Scientist: The binder covers a patch of Selenomonadaceae TsaE, a tRNA threonylcarbamoyladenosine biosynthesis protein, where tyrosine-bearing helices meet acidic loops.

The target sequence is MFKIITNSPEQTSLLGEKIAKLIKDNLVICLEGDLGAGKTLFTQGFCQALNVKETVTSPTFNLMNVYEGDKRIYHFDLYRLENENDLYEIGFYEYTDVEDEIALIEWPDRFIDCMPDDYLHLKIERTSIDSQREITVILHGEKYKNLYEEMKKTCQF

The starting 67-residue minibinder is GPRDLSPEERRRRLRRIRFPAVLIRLLKLIRQYENAARSGGSPEELRRLAEEIERFARKLARAAAEM

Computed backbone of the complex, before any changes:
Amino acid sequence: MFKIITNSPEQTSLLGEKIAKLIKDNLVICLEGDLGAGKTLFTQGFCQALNVKETVTSPTFNLMNVYEGDKRIYHFDLYRLENENDLYEIGFYEYTDVEDEIALIEWPDRFIDCMPDDYLHLKIERTSIDSQREITVILHGEKYKNLYEEMKKTCQF
Amino acid sequence: GPRDLSPEERRRRLRRIRFPAVLIRLLKLIRQYENAARSGGSPEELRRLAEEIERFARKLARAAAEM
């Protein structure tokens, strides 16, 4: 794993943009962080870089949004789910089997054992400095290793 | 549950889950297309559904090959 520091909301959004521009074919990405940690800012920058025109908000109540951009994006929020059967009902397993799409998953915590074999996991945490965030980047599987290594080289502030 | 499985057993379980999940979603998308076409759905809506059907047909082929 490695860590990225952002020092403003603008940098957190720009981090999303930087990562999105590195995607080659597809991605499964998990965003872990408390309310107000910056997941929405990150996601807005990410989707903007992929030319998404729709309003980007967390799908807390409808559980999944679909955006059209340079790639199709399945945006999940797992916060309100209670069990694995809920994952079946929202189409989690079929939509996270990505080929030319991106699956962006908020609140993965209670369902980490249900994630696909290959994904990137970002943990966004506050520090003692109000405008600062510490983002821990964790690679799962081998599929996204090149993206992960490129992020280590290029996603610094 | 998934926590009781070895990494290899978990991967096998996920592959077994994925094939029927993709199949069921593909069948639902086809039904949605038929209902929209029958009820006068817009050309844009029909095009979007057709694109999704094609995407899931490719996913089904890949999931089948991985089993």

How do they fit together?

Colleague: Every structure and effect here comes from computed predictions of the interface, with nothing measured. The binder's first helix lies against target Tyr88, Tyr93 and Glu94, while its second presents basic side chains to target Asp97, Glu99, Asp100 and Glu101.

Scientist: What do the binder substitutions p.Arg10Glu, p.Arg58Val and p.Lys59Ala do?

Colleague: This design ranks far worse than the start. Originally, first-helix Arg10 forms a salt bridge with target Asp117, and second-helix Arg58 and Lys59 pair with the acidic loop around target Asp100. The variant has no reliable placement, plausibly because so much complementary charge disappears.

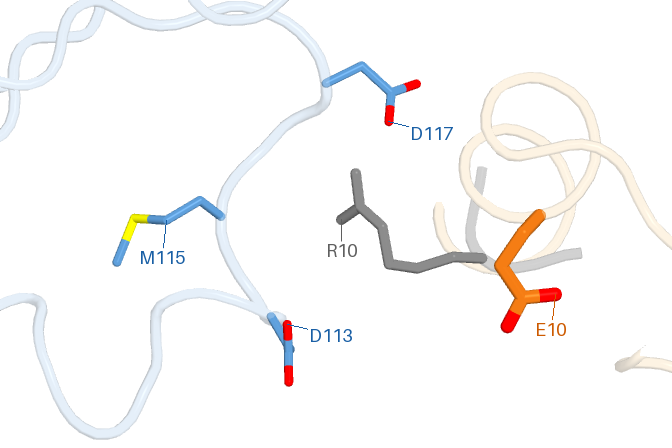
Binder p.Arg10Glu is overlaid on the earlier pose, old side chain gray and new orange, with target Asp113, Met115 and Asp117 blue. Each close-up shows one of several predicted models, with close polar atoms joined by dashes; the text follows the consensus of the predictions, so the two can differ.

Scientist: What about p.Arg3Asn, p.Glu52Leu and p.Arg55Ala?

Colleague: The predicted effect is strongly negative. Binder Arg3, in the opening loop, only grazes target Asp113, but second-helix Glu52 pairs with target Arg72, and Arg55 with target Asp100 and Glu101. Leucine and alanine cannot form those salt bridges, which may explain why the pose becomes uncertain.

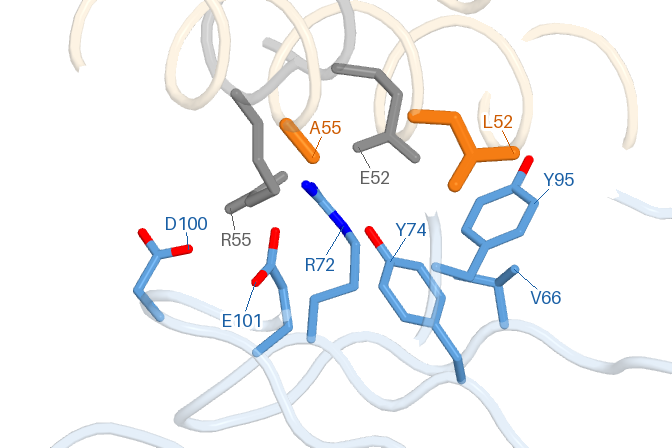
Binder p.Arg55Ala and p.Glu52Leu appear with target Arg72, Asp100 and Glu101.

Scientist: And p.Arg10Tyr, p.Arg48Trp and p.Arg55Phe?

Colleague: The modelled interface deteriorates sharply. Binder Arg48 only brushes target Arg72, whereas Arg10 and Arg55 engage target carboxylates. Aromatic rings probably replace those charges poorly, though no dependable pose shows where they go.

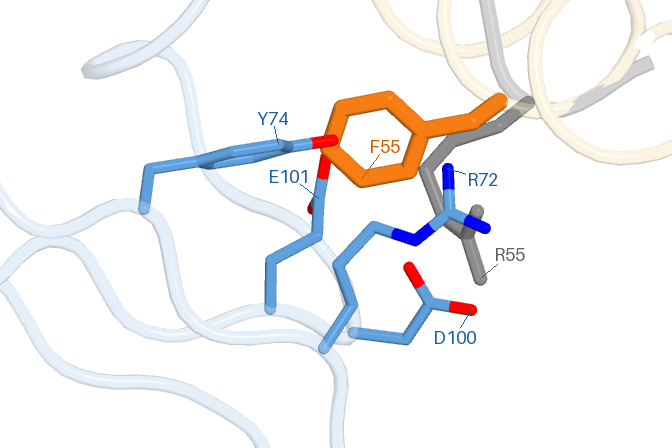
Binder p.Arg55Phe is overlaid on the earlier pose beside target Arg72, Asp100 and Glu101.

Scientist: How do p.Glu51Val, p.Arg55Tyr and p.Arg62Met fare?

Colleague: That design is predicted to bind much more weakly, with its placement unresolved. On the binder's second helix, Glu51 has no consistent partner, but Arg62 pairs with target Asp97 and Glu99. Removing it alongside Arg55 probably costs attraction to the acidic loop.

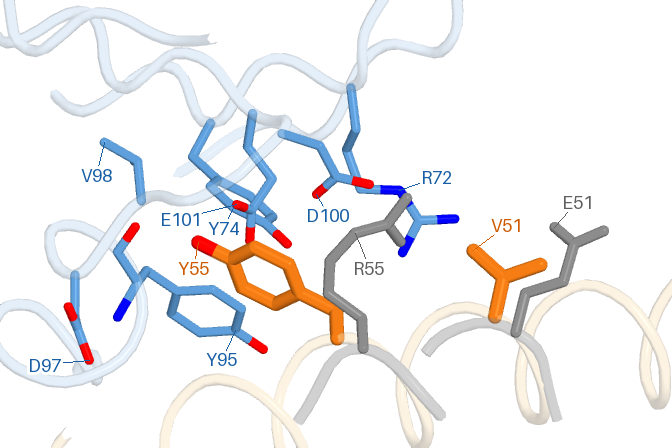
Binder p.Arg55Tyr and p.Glu51Val are overlaid on the earlier pose near target Arg72, Asp100 and Glu101.

Scientist: What happens with p.Arg3Ser, p.Lys28Glu and p.Arg55Ile?

Colleague: The design ranks worse. Binder Ser3 still grazes target Asp113, and position 28 remains unengaged. Binder Ile55 rests against target Arg72 but gives up arginine's salt bridges, and binder Arg58 loses target Asp100. A new hydrogen bond from binder Lys59 to the target's Glu94 backbone apparently cannot compensate.

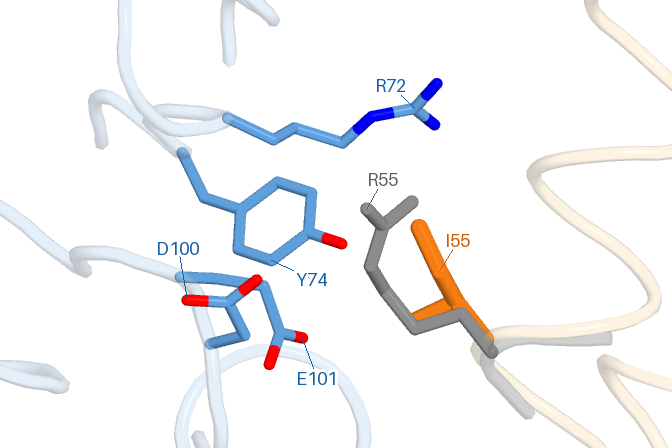
Binder p.Arg55Ile is shown with target Arg72, Asp100 and Glu101.

Scientist: And p.Arg3Phe, p.Glu52Asp and p.Arg62Asn?

Colleague: Together they are predicted to be neutral, so the start remains the running best. Binder Asp52 keeps the salt bridge to target Arg72, Phe3 finds no lasting partner, and Asn62 merely skims target Glu99. Binder Ile17 also loses target Tyr88. The Arg62 salt bridges thus seem dispensable in this combination.

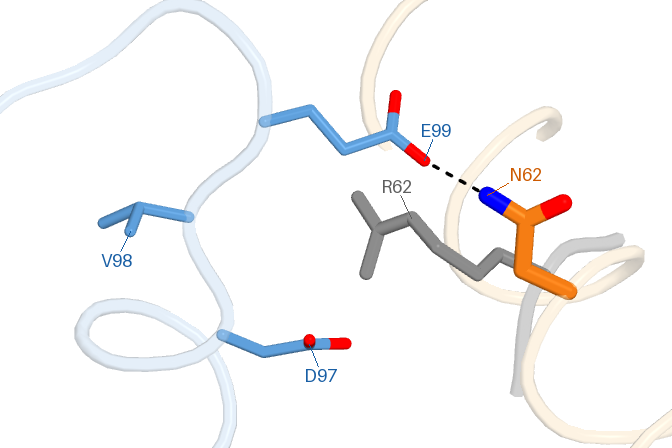
Binder p.Arg62Asn appears with target Asp97, Val98 and Glu99.

Scientist: What follows from p.Arg11Thr, p.Arg18Asn and p.Arg55Glu?

Colleague: A large negative effect is predicted. In the binder's first helix, Arg11 originally lies against target Asp117, and Arg18 pairs with target Asp97. The new contacts are uncertain, but both charges vanish, and binder Glu55 could repel the acidic loop.

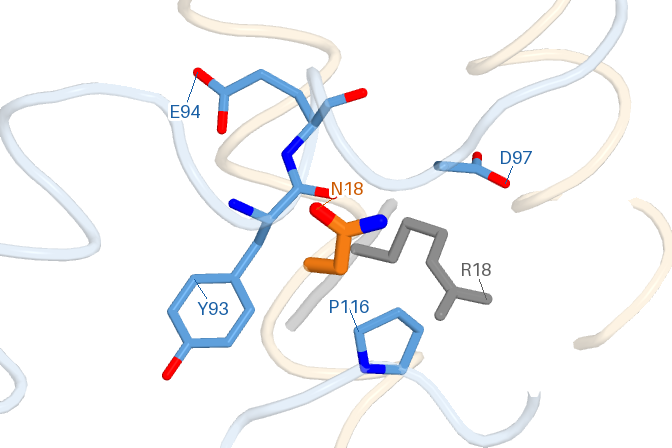
Binder p.Arg18Asn is overlaid on the earlier pose near target Tyr93, Glu94 and Asp97.

Scientist: How about p.Arg25Asn, p.Arg55His and p.Phe56Ser?

Colleague: This design ranks far worse and cannot be placed reliably. Binder Arg25 and Phe56 originally converge from different helices on target Glu94 and Tyr95, with Arg25 salt-bridging that glutamate. Smaller polar residues probably sacrifice this packing, while mostly uncharged histidine may be a poor stand-in for Arg55.

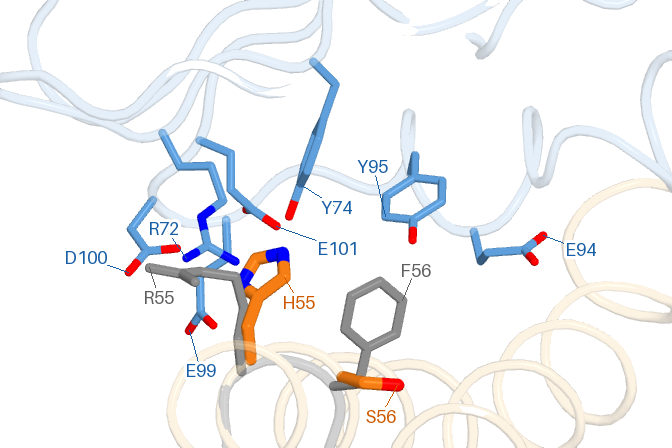
Binder p.Arg55His and p.Phe56Ser are overlaid on the earlier pose with target Glu94, Tyr95 and Glu101.

Scientist: And p.Pro2Leu, p.Arg13Glu and p.Val22Thr?

Colleague: They are predicted to be strongly deleterious. Binder position 2 leaves target Asp113 for Glu84, Tyr88 and Tyr93, and binder Arg3 and Arg25 gain hydrogen bonds. However, binder Glu13 loses arginine's salt bridge to target Glu84, and Thr22 loosens valine's contact with target Glu94. The charge reversal may outweigh the gains.

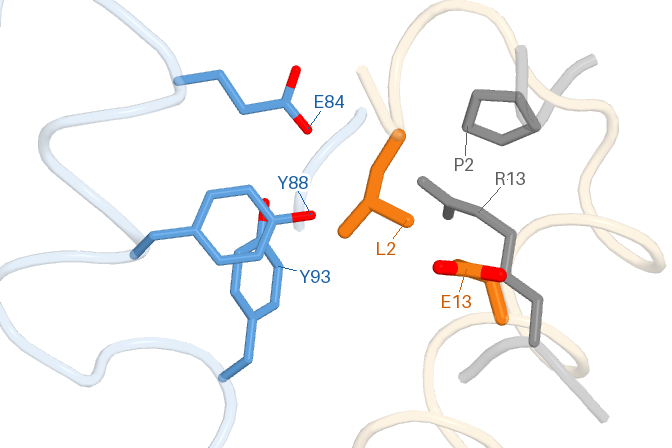
Binder p.Pro2Leu and p.Arg13Glu appear with target Glu84, Tyr88 and Tyr93, the old binder overlaid on the new pose.

Scientist: What do p.Arg18Tyr, p.Glu52Asn and p.Arg62Gln do?

Colleague: That design is predicted to bind far more weakly than the start. Its neutral side chains cannot reproduce the salt bridges to target Asp97, Arg72 and Glu99, which may be why no trustworthy pose emerges.

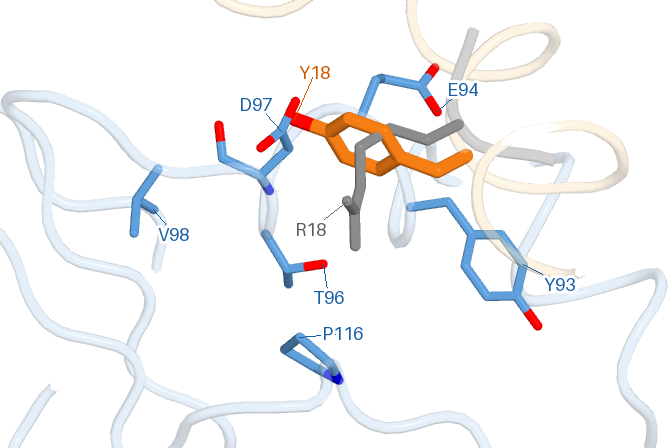
Binder p.Arg18Tyr is overlaid on the earlier pose beside target Tyr93, Glu94 and Asp97.

Scientist: And p.Arg11Glu, p.Ala21Leu and p.Arg62Met?

Colleague: The predicted effect is strongly negative, and the pose is unresolved. Binder Glu11 could repel target Asp117, Leu21 may crowd the spot where alanine meets target Glu94, and Met62 cannot form salt bridges.

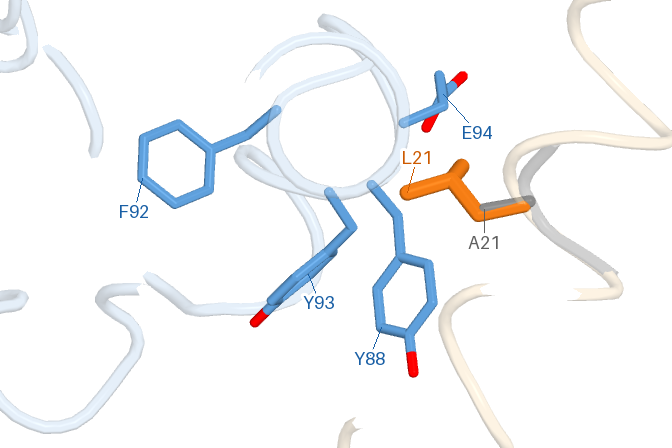
Binder p.Ala21Leu is overlaid on the earlier pose among target Tyr88, Tyr93 and Glu94.

Scientist: What about p.Val22Thr, p.Ile24Glu and p.Gln32Met?

Colleague: The modelled interface improves, making this the running best. On the binder's first helix, Glu24 meets and hydrogen-bonds to target Tyr88, where isoleucine had no consistent contact. Binder Ala21 shifts from target Glu94 to Tyr88, binder Thr22 only grazes target Glu94, and position 32 stays unengaged. A carboxylate suits a tyrosine hydroxyl, a plausible explanation, though no substitution is isolated.

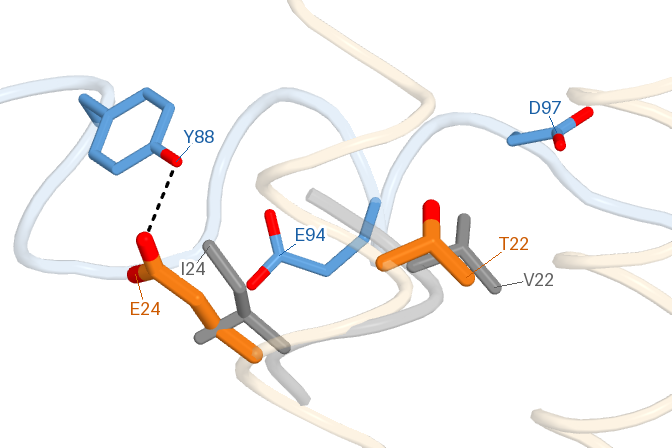
Binder p.Val22Thr and p.Ile24Glu appear with target Tyr88, Glu94 and Asp97.

Scientist: What do p.Pro2Leu, p.Arg15Asn and p.Pro20Val do?

Colleague: The design is predicted to bind more tightly and becomes the running best. Binder Leu2 nestles against target Glu84 and Cys114, where proline only brushed Glu84, so greater reach may help. Position 15 stays unengaged, and position 20 still skims target Tyr88, though removing proline might steady the helix. Binder Arg11 gains a salt bridge to target Asp117, while Arg13 and Arg58 lose theirs to target Glu84 and Asp100.

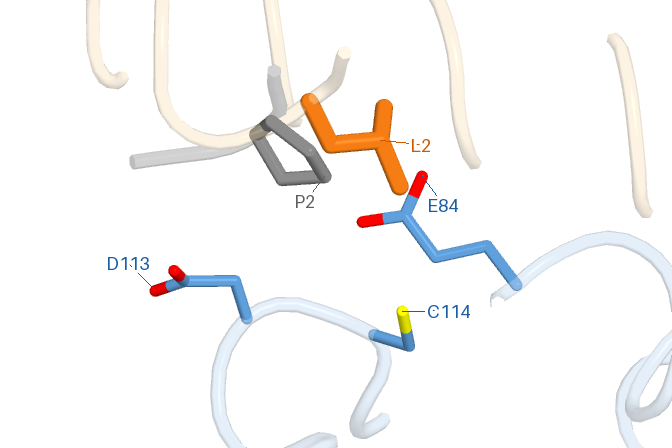
Binder p.Pro2Leu is shown with target Glu84, Asp113 and Cys114.

Scientist: And p.Gly1Ser, p.Arg3Ser and p.Leu29Phe?

Colleague: They are predicted to be beneficial, and all join the running best. Binder Ser1 and Phe29 newly graze target Glu84 and Tyr95, respectively, while position 3 still brushes target Asp113. Such faint contacts do not explain the gain.

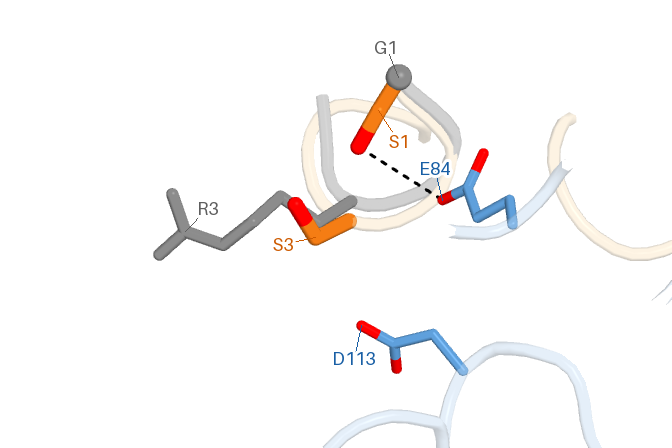
Binder p.Arg3Ser and p.Gly1Ser appear with target Glu84 and Asp113.

Scientist: How do p.Arg18Glu, p.Ala21Leu and p.Glu24Ile compare?

Colleague: The design ranks far worse than the running best, with no reliable pose. Binder Glu18 puts an acid where arginine lay against target Tyr93 and Asp97, Leu21 may crowd target Tyr88 and Glu94, and Ile24 cannot keep the hydrogen bond to target Tyr88. Any of these could contribute.

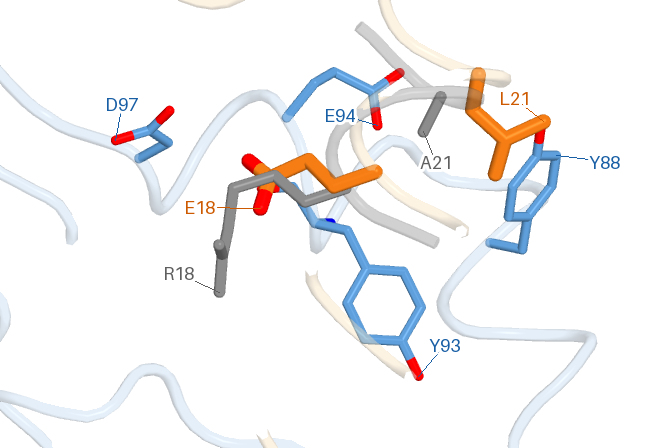
Binder p.Ala21Leu and p.Arg18Glu are overlaid on the earlier pose with target Tyr88, Glu94 and Asp97.

Scientist: What about p.Ser3Asn, p.Ile17Trp and p.Arg62Lys?

Colleague: The modelled interface deteriorates greatly. Binder Asn3 still grazes target Asp113, and Trp17 keeps target Tyr88 and Tyr93 while adding Glu84. Binder Lys62 retains the salt bridge to target Asp97 but loses Glu99 and approaches target Lys143, while binder Glu66 nears target Asp97. Like-charge repulsion or tryptophan's bulk may be responsible.

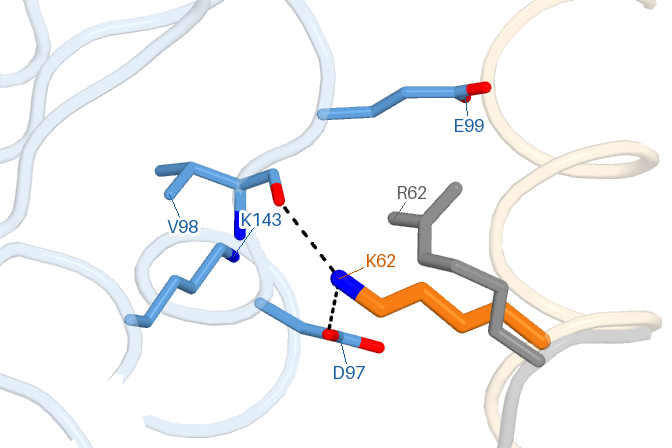
Binder p.Arg62Lys appears with target Asp97, Val98, Glu99 and Lys143.

Scientist: Which design is best overall?

Colleague: The one combining p.Gly1Ser, p.Pro2Leu, p.Arg3Ser, p.Arg15Asn, p.Pro20Val, p.Val22Thr, p.Ile24Glu, p.Leu29Phe and p.Gln32Met. It ranks far better than the start, with a confidently predicted interface.

Its sequence is SLSDLSPEERRRRLNRIRFVATLERLLKFIRMYENAARSGGSPEELRRLAEEIERFARKLARAAAEM

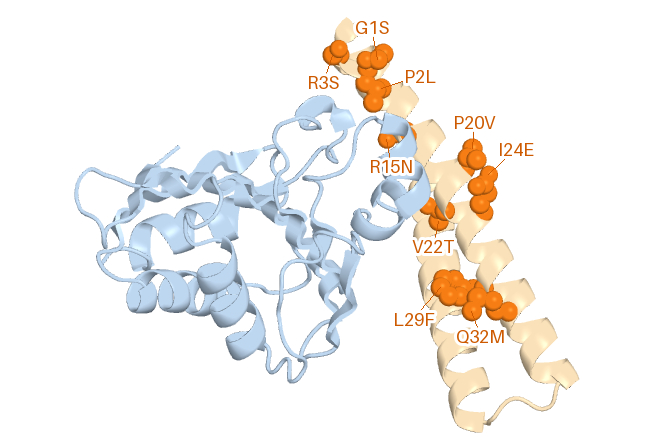
The whole complex shows the target in pale blue and the binder in pale orange, with substituted side chains as orange spheres.

Scientist: What does this target want from a binder?

Colleague: The predictions favor positive charge around a closely packed center. Binder Arg10 and Arg11 meet target Asp113 and Asp117, while Arg55, Arg58, Lys59 and the apparently more replaceable Arg62 serve the acidic loop. Hydrophobic binder Leu14, Ile17 and Phe56, small Ala21, and long Arg18 and Arg25 cover the target's tyrosine-rich region, with Leu2 reaching target Glu84 and Cys114. Acids fit where they have partners: binder position 24 at target Tyr88, and 52 at target Arg72.

Because the substitutions come in groups, individual lessons remain inferences. Still, the predictions favor keeping binder Arg55 and avoiding acids at 10, 11, 13 and 18, extra bulk at 17 and 21, and the removal of several interface charges at once.